# Antibody Fv variants against Thermus thermophilus acyl carrier protein

Target, acyl carrier protein: MTEQEIFEKVKAVIADKLQVEPEKVTLEARFIEDLGADSLDTVELIMGLEDEFGLEISDEEAEKIRTVKDAVEYIKAKLG

Starting Fv: VH: EVQLVQSGAEVKKPGSSVKVSCKASGGTFSRQTISWVRQAPGQGLEWMGVIILLFDTTNYAQKFQGRVTITADESTSTAYMELSSLRSEDTAVYYCARLDVVSRALDYWGQGTLVTVSS VL: NFMLTQPHSVSESPGKTVTISCTRSSGSITSEYVQWYQQRPGSAPTTVIYEDSKRPSGVPDRFSGSIDSSSNSASLTISGLKTEDEADYYCQSYDRSLKVLVFGGGTKLTVL

Co-folded model of the target and the binder:
Amino acid sequence: MTEQEIFEKVKAVIADKLQVEPEKVTLEARFIEDLGADSLDTVELIMGLEDEFGLEISDEEAEKIRTVKDAVEYIKAKLG
Amino acid sequence: EVQLVQSGAEVKKPGSSVKVSCKASGGTFSRQTISWVRQAPGQGLEWMGVIILLFDTTNYAQKFQGRVTITADESTSTAYMELSSLRSEDTAVYYCARLDVVSRALDYWGQGTLVTVSS
Amino acid sequence: NFMLTQPHSVSESPGKTVTISCTRSSGSITSEYVQWYQQRPGSAPTTVIYEDSKRPSGVPDRFSGSIDSSSNSASLTISGLKTEDEADYYCQSYDRSLKVLVFGGGTKLTVL
């Protein structure tokens, strides 16, 4: 799976879970500060990424996923 | 599935504090979100606050801000709610309940803890 | 910052159908999911409807939930009423701006 394919899947999960326009989901976007997530939304998003990619994200790893780029890079490393 | 078992009933004097425990079993405790809800005799359900264990953050209903503290001990899989400066109006059954982060529903409830505040 | 308003009580005969309303005071009822809880005397509440219309495992299909955007309300409908359905019923939603759960005032259902 290419980095672009990972990004498109991550963007779809984020847009769905946070109810935001896909155009707002840039790699630099921060879930809370830029995309309007609260802490509950962020837990839900982590679960959505686990489901989409068939991954288990540890609590320590989940705490570090704060931007779209963090999610993409984490997933790329786990799938690669 | 999650089970929530709460500490036993308490009788308190006005001005004191109470700390109710809620032990969780099943599931992964660090991924849980635990809310506290109270119900005065003959009254409805009143949401008090929540702890989100993954991020160790809390949020409280405005009415209880400054009097309620919600904490957790991950080593014992136990959440706590402490209510200070008790008044007779705080006489109620206190429930812990797991918040489902997708639906925002309380999908598993503790059995309730009666706290009576009387002189 | 919104309220959920329920009738204080409803009653109906066994075998009949009852509907309990839950009206949101400000903002759209569709902006957040609505849950319904059943509470029998002396017991903790249990979920009978979540995500507007879904039933947890073990809840009979005679319990249904619906949303009416035009009246800005949710409804719990119980068909084929049984005496065991006599309980208090609460609706609940989420206030995203305040990050709090909001409960309706509760409805006492009497089955005569």

The site is largely helical and strongly acidic. Target Leu40, Val43, Ile46, Met47 and Ala62 form a nonpolar surface, with Asp38, Asp41 and Glu44 toward one end and Glu50, Asp59 and Glu63 toward the other.

All structures and effects described here are predictions from a structural model, and none has been measured. Each variant is compared with the parent sequence, meaning the best design up to that point. Numbering is sequential along each chain.

## CDR-L3 and CDR-H3 around target Asp38

The first mutation is light-chain Lys99Glu, at a lysine that rests against target Asp38. With it in place, predicted binding is stronger than for the starting Fv, and the variant becomes the parent sequence. Despite the like charge of target Asp38, the glutamate hydrogen bonds to both backbone and side chain of target Ser39. Heavy-chain Arg104 and light-chain Arg96 also gain salt bridges to that aspartate. These bonds probably outweigh the repulsion.

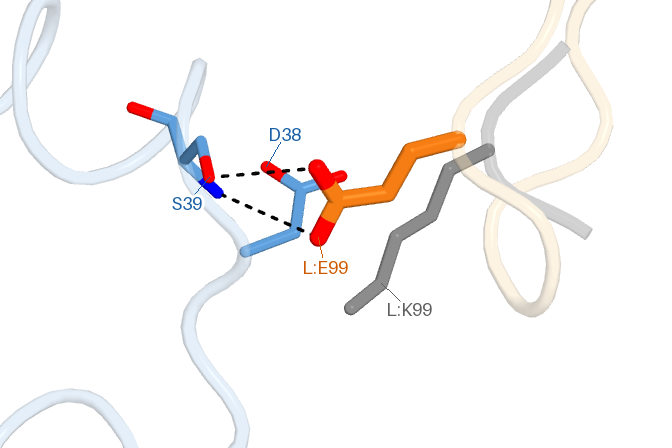
Light-chain Lys99Glu beside target Asp38 and Ser39, with the old side chain gray, the new one orange and target residues blue. In every panel, a dashed line is a polar contact in that particular model; the text goes by what most predictions agree on, which may be fewer bonds.

Heavy-chain Arg104His replaces an arginine that pairs with target Asp38 and Asp41 and lies against Leu40. Compared with the parent sequence, its modelled binding is worse. The histidine only grazes target Leu40. Shorter and mostly uncharged, it probably cannot stand in for the two salt bridges.

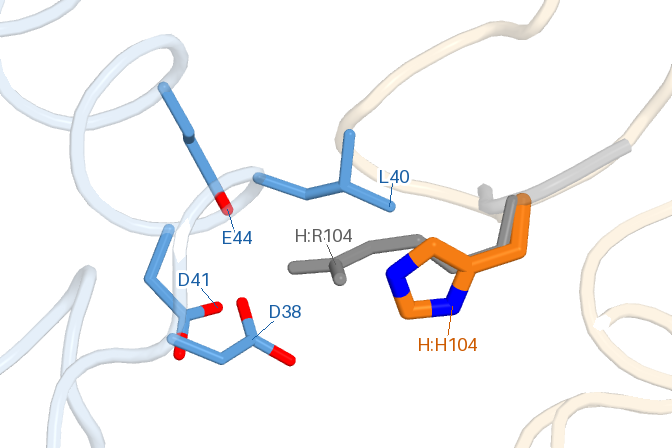
Heavy-chain Arg104His with target Asp38, Leu40, Asp41 and Glu44.

## Around target Ser39

Heavy-chain Ile52Gly removes a CDR-H2 side chain that covers target Ser39 and Leu40. After this mutation, predicted affinity is lower. Glycine makes no lasting contact, although heavy-chain Thr33 and Thr57 now reach target Leu40 and Ser39, respectively. Lost packing and a more flexible loop are plausible causes.

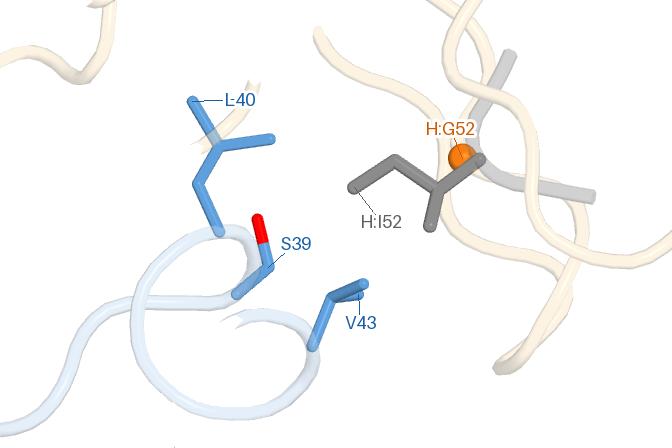
Heavy-chain Ile52Gly with target Ser39, Leu40 and Val43.

Light-chain Glu99Asn changes the glutamate that sits by target Asp38 and bonds to Ser39. The prediction: probably a worse binder. Asparagine relieves the charge conflict and hydrogen bonds to target Asp38, while heavy-chain Thr57 picks up a bond to target Ser39. These gains apparently do not replace the glutamate's two bonds or the salt bridge from heavy-chain Arg104 to target Asp38, which also disappears.

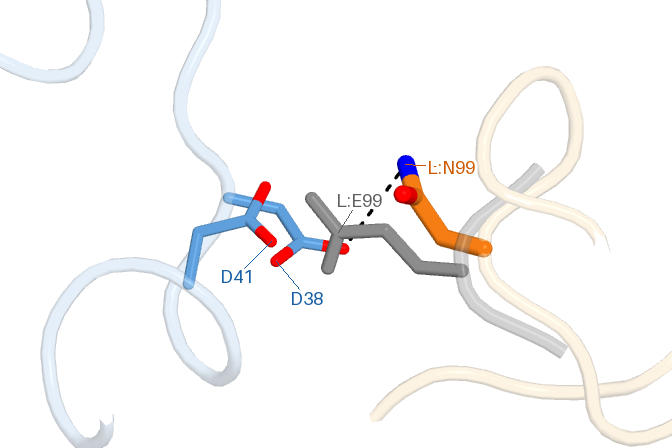
Light-chain Glu99Asn near target Asp38 and Asp41, with the old binder superimposed on the new pose.

## CDR-H1 and CDR-L3 at the acidic ends

In heavy-chain Arg31Lys/Gln32Leu, the outgoing arginine pairs with target Glu50 and Asp59 and bonds to the backbone of Ile57, while the glutamine has no stable contact. The pair makes predicted binding stronger and is carried forward. Lysine keeps the links to target Glu50 and Ile57, and leucine stays off the target. Target Asp59 loses both its salt bridge and a hydrogen bond from heavy-chain Ser30, while heavy-chain Phe55 gains contact with target Ala62. These contacts do not readily explain the improvement, and neither mutation can take sole credit.

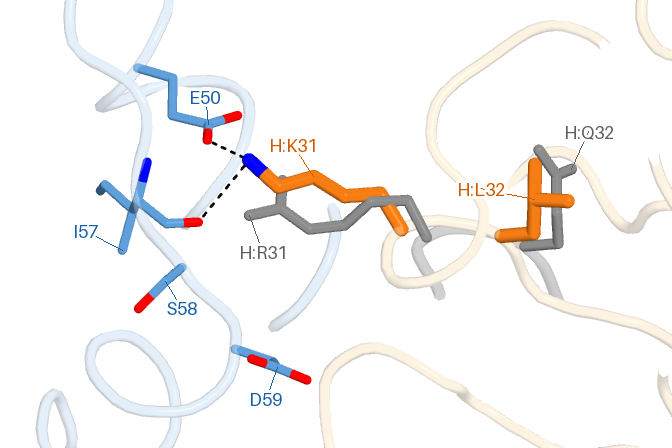
Heavy-chain Arg31Lys/Gln32Leu with target Glu50, Ile57, Ser58 and Asp59.

Light-chain Glu99Leu puts a nonpolar residue in place of the glutamate bonded to target Ser39. This variant's affinity is expected to fall below that of the parent sequence. Leucine still touches target Asp38, but its side chain cannot hydrogen bond, and heavy-chain Arg104 again loses its bridge to that aspartate. Of the four residues seen at this position, only glutamate bonds to target Ser39, which may explain its advantage.

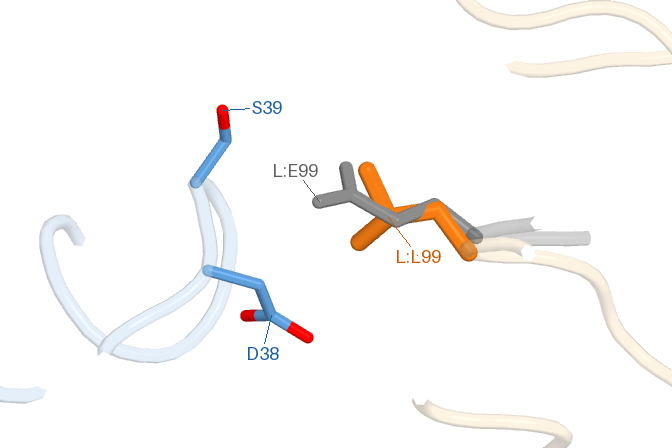
Light-chain Glu99Leu with target Asp38 and Ser39.

## CDR-H2 over target Val43

Heavy-chain Leu54Asn/Phe55Leu alters two neighbours. The original leucine contacts target Val43, Ile46, Asp59 and Ala62, and the phenylalanine covers target Thr42, Val43, Ala62 and Glu63. With both mutations in place, computed binding is far weaker. Asparagine touches target Val43 and bonds to Asp59, while the new leucine meets target Ser39, Thr42 and Val43. Neither reaches target Ile46, Ala62 or Glu63, so reduced packing is the likely cost, though each mutation's share is unknown.

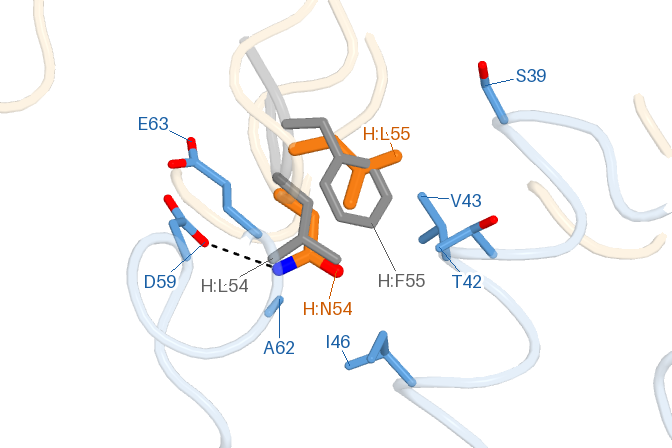
Heavy-chain Leu54Asn/Phe55Leu with target Thr42, Val43, Ile46, Asp59, Ala62 and Glu63.

Heavy-chain Leu54Arg changes only the leucine lying across target Val43, Ile46, Asp59 and Ala62. Against the parent sequence, its predicted binding is much worse. Arginine forms salt bridges with target Glu50 and Asp59 and bonds to the Ile57 backbone, while heavy-chain Lys31 loses its bridge to target Glu50. The arginine seems to give up the nonpolar patch only to compete for an acid that is already paired.

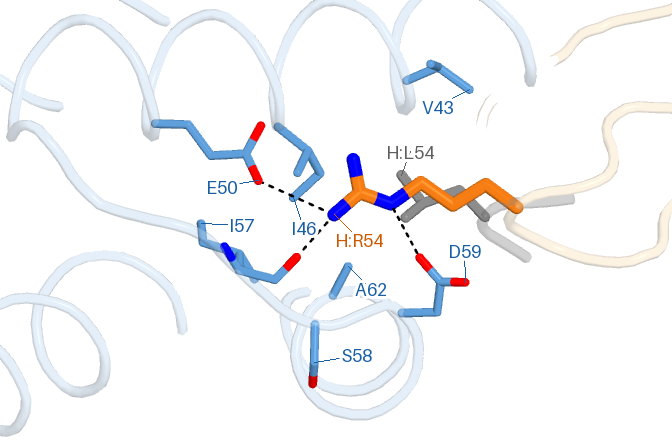
Heavy-chain Leu54Arg with target Val43, Ile46, Glu50, Ile57, Asp59 and Ala62.

## CDR-H3 and CDR-L3 near target Asp41 and Glu44

Heavy-chain Val102Ser/light-chain Arg96Lys replaces a valine resting on target Glu44 and an arginine paired with target Asp38 and Asp41. After these mutations, computed affinity is slightly higher, and the variant becomes the parent sequence. Serine hydrogen bonds to target Glu44, and lysine keeps both salt bridges. A hydroxyl plausibly suits the carboxylate better than valine does, but the two effects are not separated.

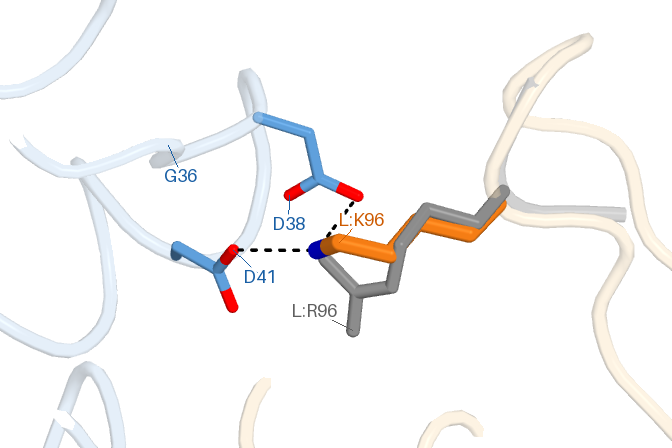
Light-chain Arg96Lys with target Gly36, Asp38 and Asp41.

Heavy-chain Leu99Val/light-chain Lys96Glu shortens a leucine that contacts target Leu40 and reverses the charge facing target Asp38 and Asp41. The prediction: probably a slightly worse binder. Valine scarcely reaches target Leu40, and glutamate sits near two like charges, while light-chain Tyr94 adds packing against target Asp38. Either mutation could cause the loss, and the contacts leave unclear why it is so small.

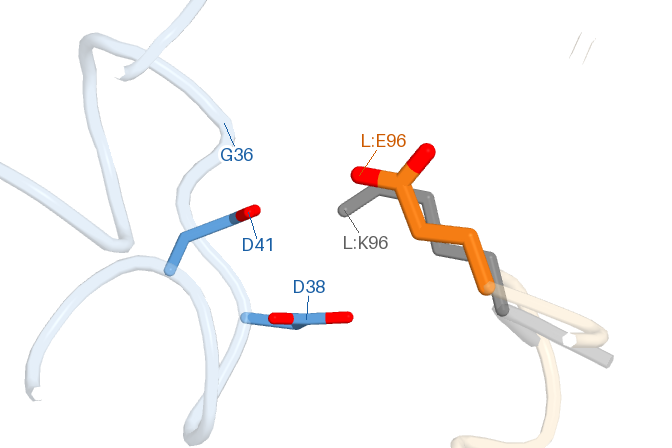
Light-chain Lys96Glu with target Gly36, Asp38 and Asp41.

## The polar rim

Heavy-chain Lys31Arg/Thr57Ile changes the lysine linked to target Glu50 and the Ile57 backbone, along with a threonine that has no lasting contact. The pair makes little difference to predicted binding, so the parent sequence stays. Arginine keeps both links and adds a salt bridge to target Asp59, while the isoleucine merely brushes target Ser39. Heavy-chain Leu54 loses contact with target Ile46, which might offset any gain.

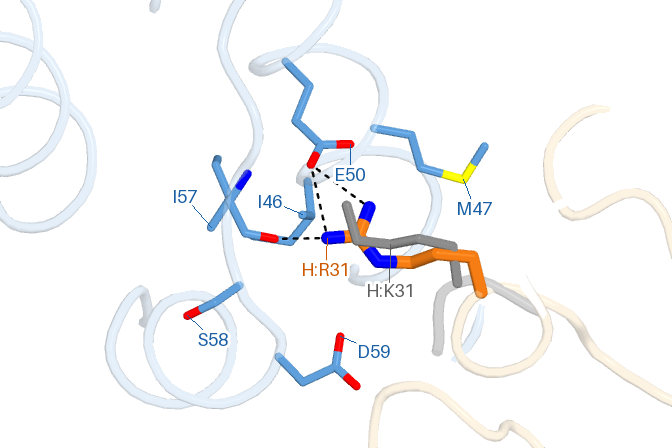
Heavy-chain Lys31Arg with target Ile46, Met47, Glu50, Ile57 and Asp59.

Heavy-chain Lys31Arg/Leu32Phe replaces the same lysine at target Glu50, together with its noncontacting neighbour. Affinity is expected to stay level with the parent sequence, which is retained. Arginine adds contacts with target Met47 and Asp59, and phenylalanine stays off the target. This hints that the earlier gain in CDR-H1 owes more to a nonpolar heavy-chain residue 32 than to lysine, although no variant isolates it.

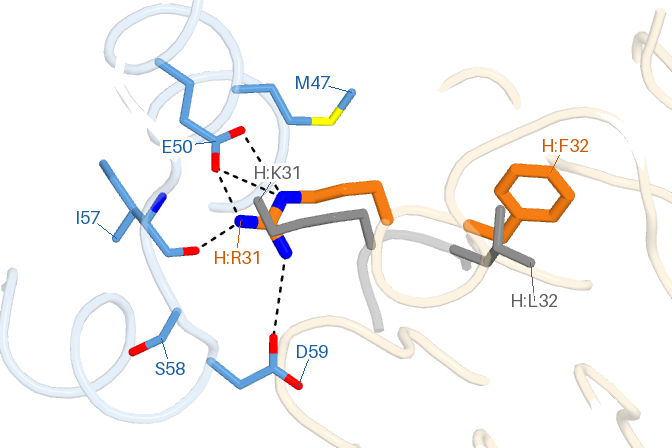
Heavy-chain Lys31Arg/Leu32Phe with target Met47, Glu50, Ile57 and Asp59.

Heavy-chain Ser102His/light-chain Lys96Asn alters the serine bonded to target Glu44 and the lysine bridging target Asp38 and Asp41. With these in place, modelled binding is weaker. Histidine preserves the hydrogen bond, but asparagine only skims target Asp38. The lost salt bridges may contribute. However, the variant with glutamate at light-chain position 96 also loses them and suffers only slightly, so the bulkier histidine may matter too.

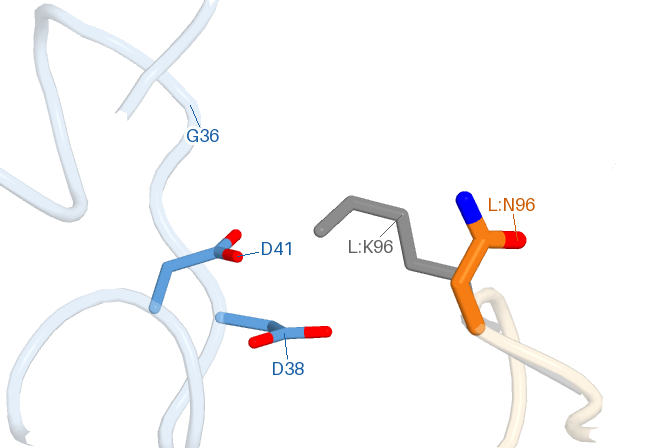
Light-chain Lys96Asn with target Gly36, Asp38 and Asp41.

Heavy-chain Lys31Arg/light-chain Glu32Gln exchanges the lysine at target Glu50 and Ile57 and neutralizes a CDR-L1 glutamate with no stable contact. Its computed binding is about equivalent to that of the parent sequence, and it is not carried forward. Glutamine makes no contact, while arginine and heavy-chain Ser30 both engage target Asp59. Extra bonds to this acid again seem to add little, perhaps because water already satisfies it.

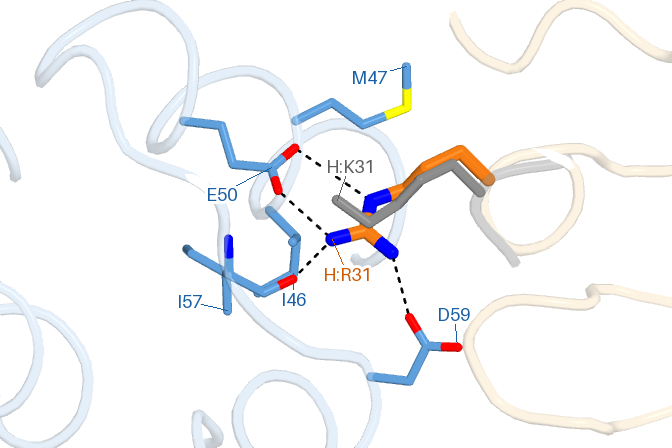
Heavy-chain Lys31Arg beside target Ile46, Met47, Glu50, Ile57 and Asp59.

## CDR-H2 and CDR-H3 at the centre of the site

Heavy-chain Phe55Tyr/Val101Lys changes the ring covering target Thr42, Val43, Ala62 and Glu63, and the valine against target Val43 and Glu44. Affinity is predicted to drop far below that of the parent sequence. Tyrosine retains the ring's contacts and bonds to target Thr42. Lysine lies along target Val43 and Met47 without a salt bridge, and heavy-chain Ser102 loses its bond to target Glu44. An unpaired charge on a nonpolar surface is a plausible cause, though the added hydroxyl may also be costly.

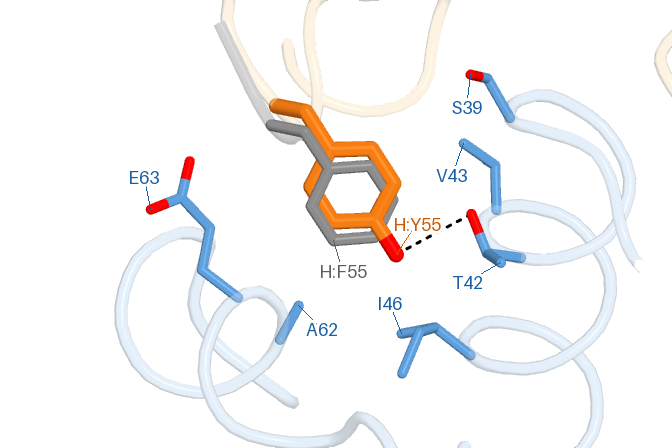
Heavy-chain Phe55Tyr with target Ser39, Thr42, Val43, Ile46, Ala62 and Glu63.

## The whole interface

The best design carries heavy-chain Arg31Lys/Gln32Leu/Val102Ser and light-chain Arg96Lys/Lys99Glu. Its predicted binding is far better than that of the starting Fv, and its interface is modelled with confidence.

Final Fv: VH: EVQLVQSGAEVKKPGSSVKVSCKASGGTFSKLTISWVRQAPGQGLEWMGVIILLFDTTNYAQKFQGRVTITADESTSTAYMELSSLRSEDTAVYYCARLDVSSRALDYWGQGTLVTVSS VL: NFMLTQPHSVSESPGKTVTISCTRSSGSITSEYVQWYQQRPGSAPTTVIYEDSKRPSGVPDRFSGSIDSSSNSASLTISGLKTEDEADYYCQSYDKSLEVLVFGGGTKLTVL

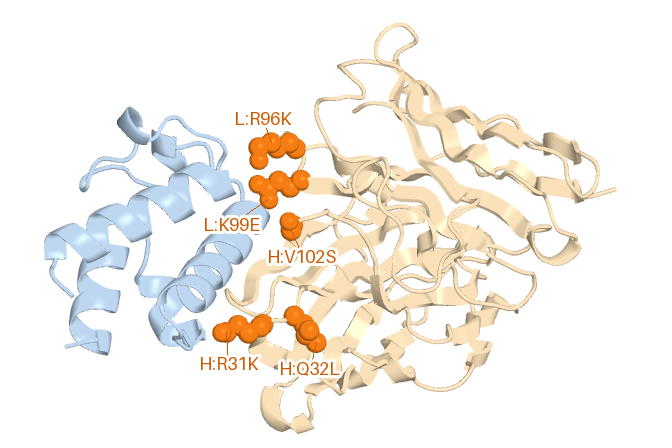
The final complex, with the target pale blue, the binder pale orange and side chains that differ from the start as orange spheres.

The predictions favor a nonpolar centre on the binder: heavy-chain Leu54, Phe55 and Val101 around target Val43, and heavy-chain Ile52 on target Ser39 and Leu40. Heavy-chain Leu99 and light-chain Tyr94 also cover target Leu40, though the first is changed only in a pair and the second is never varied.

At the rim, they favor long positive side chains facing target Asp38 and Asp41, most clearly heavy-chain Arg104 and less certainly light-chain Lys96. Light-chain position 99 does best with glutamate, which bonds to target Ser39 despite the acidic surroundings. Either lysine or arginine at heavy-chain position 31 serves target Glu50. Paired mutations tentatively support a nonpolar heavy-chain residue 32 and a small hydrogen bond donor at heavy-chain position 102.

The predictions argue against stripping away the packing on target Leu40, removing the positive partners of target Asp38 and Asp41, and above all placing polar or charged groups over target Val43, even when they offer new hydrogen bonds or salt bridges.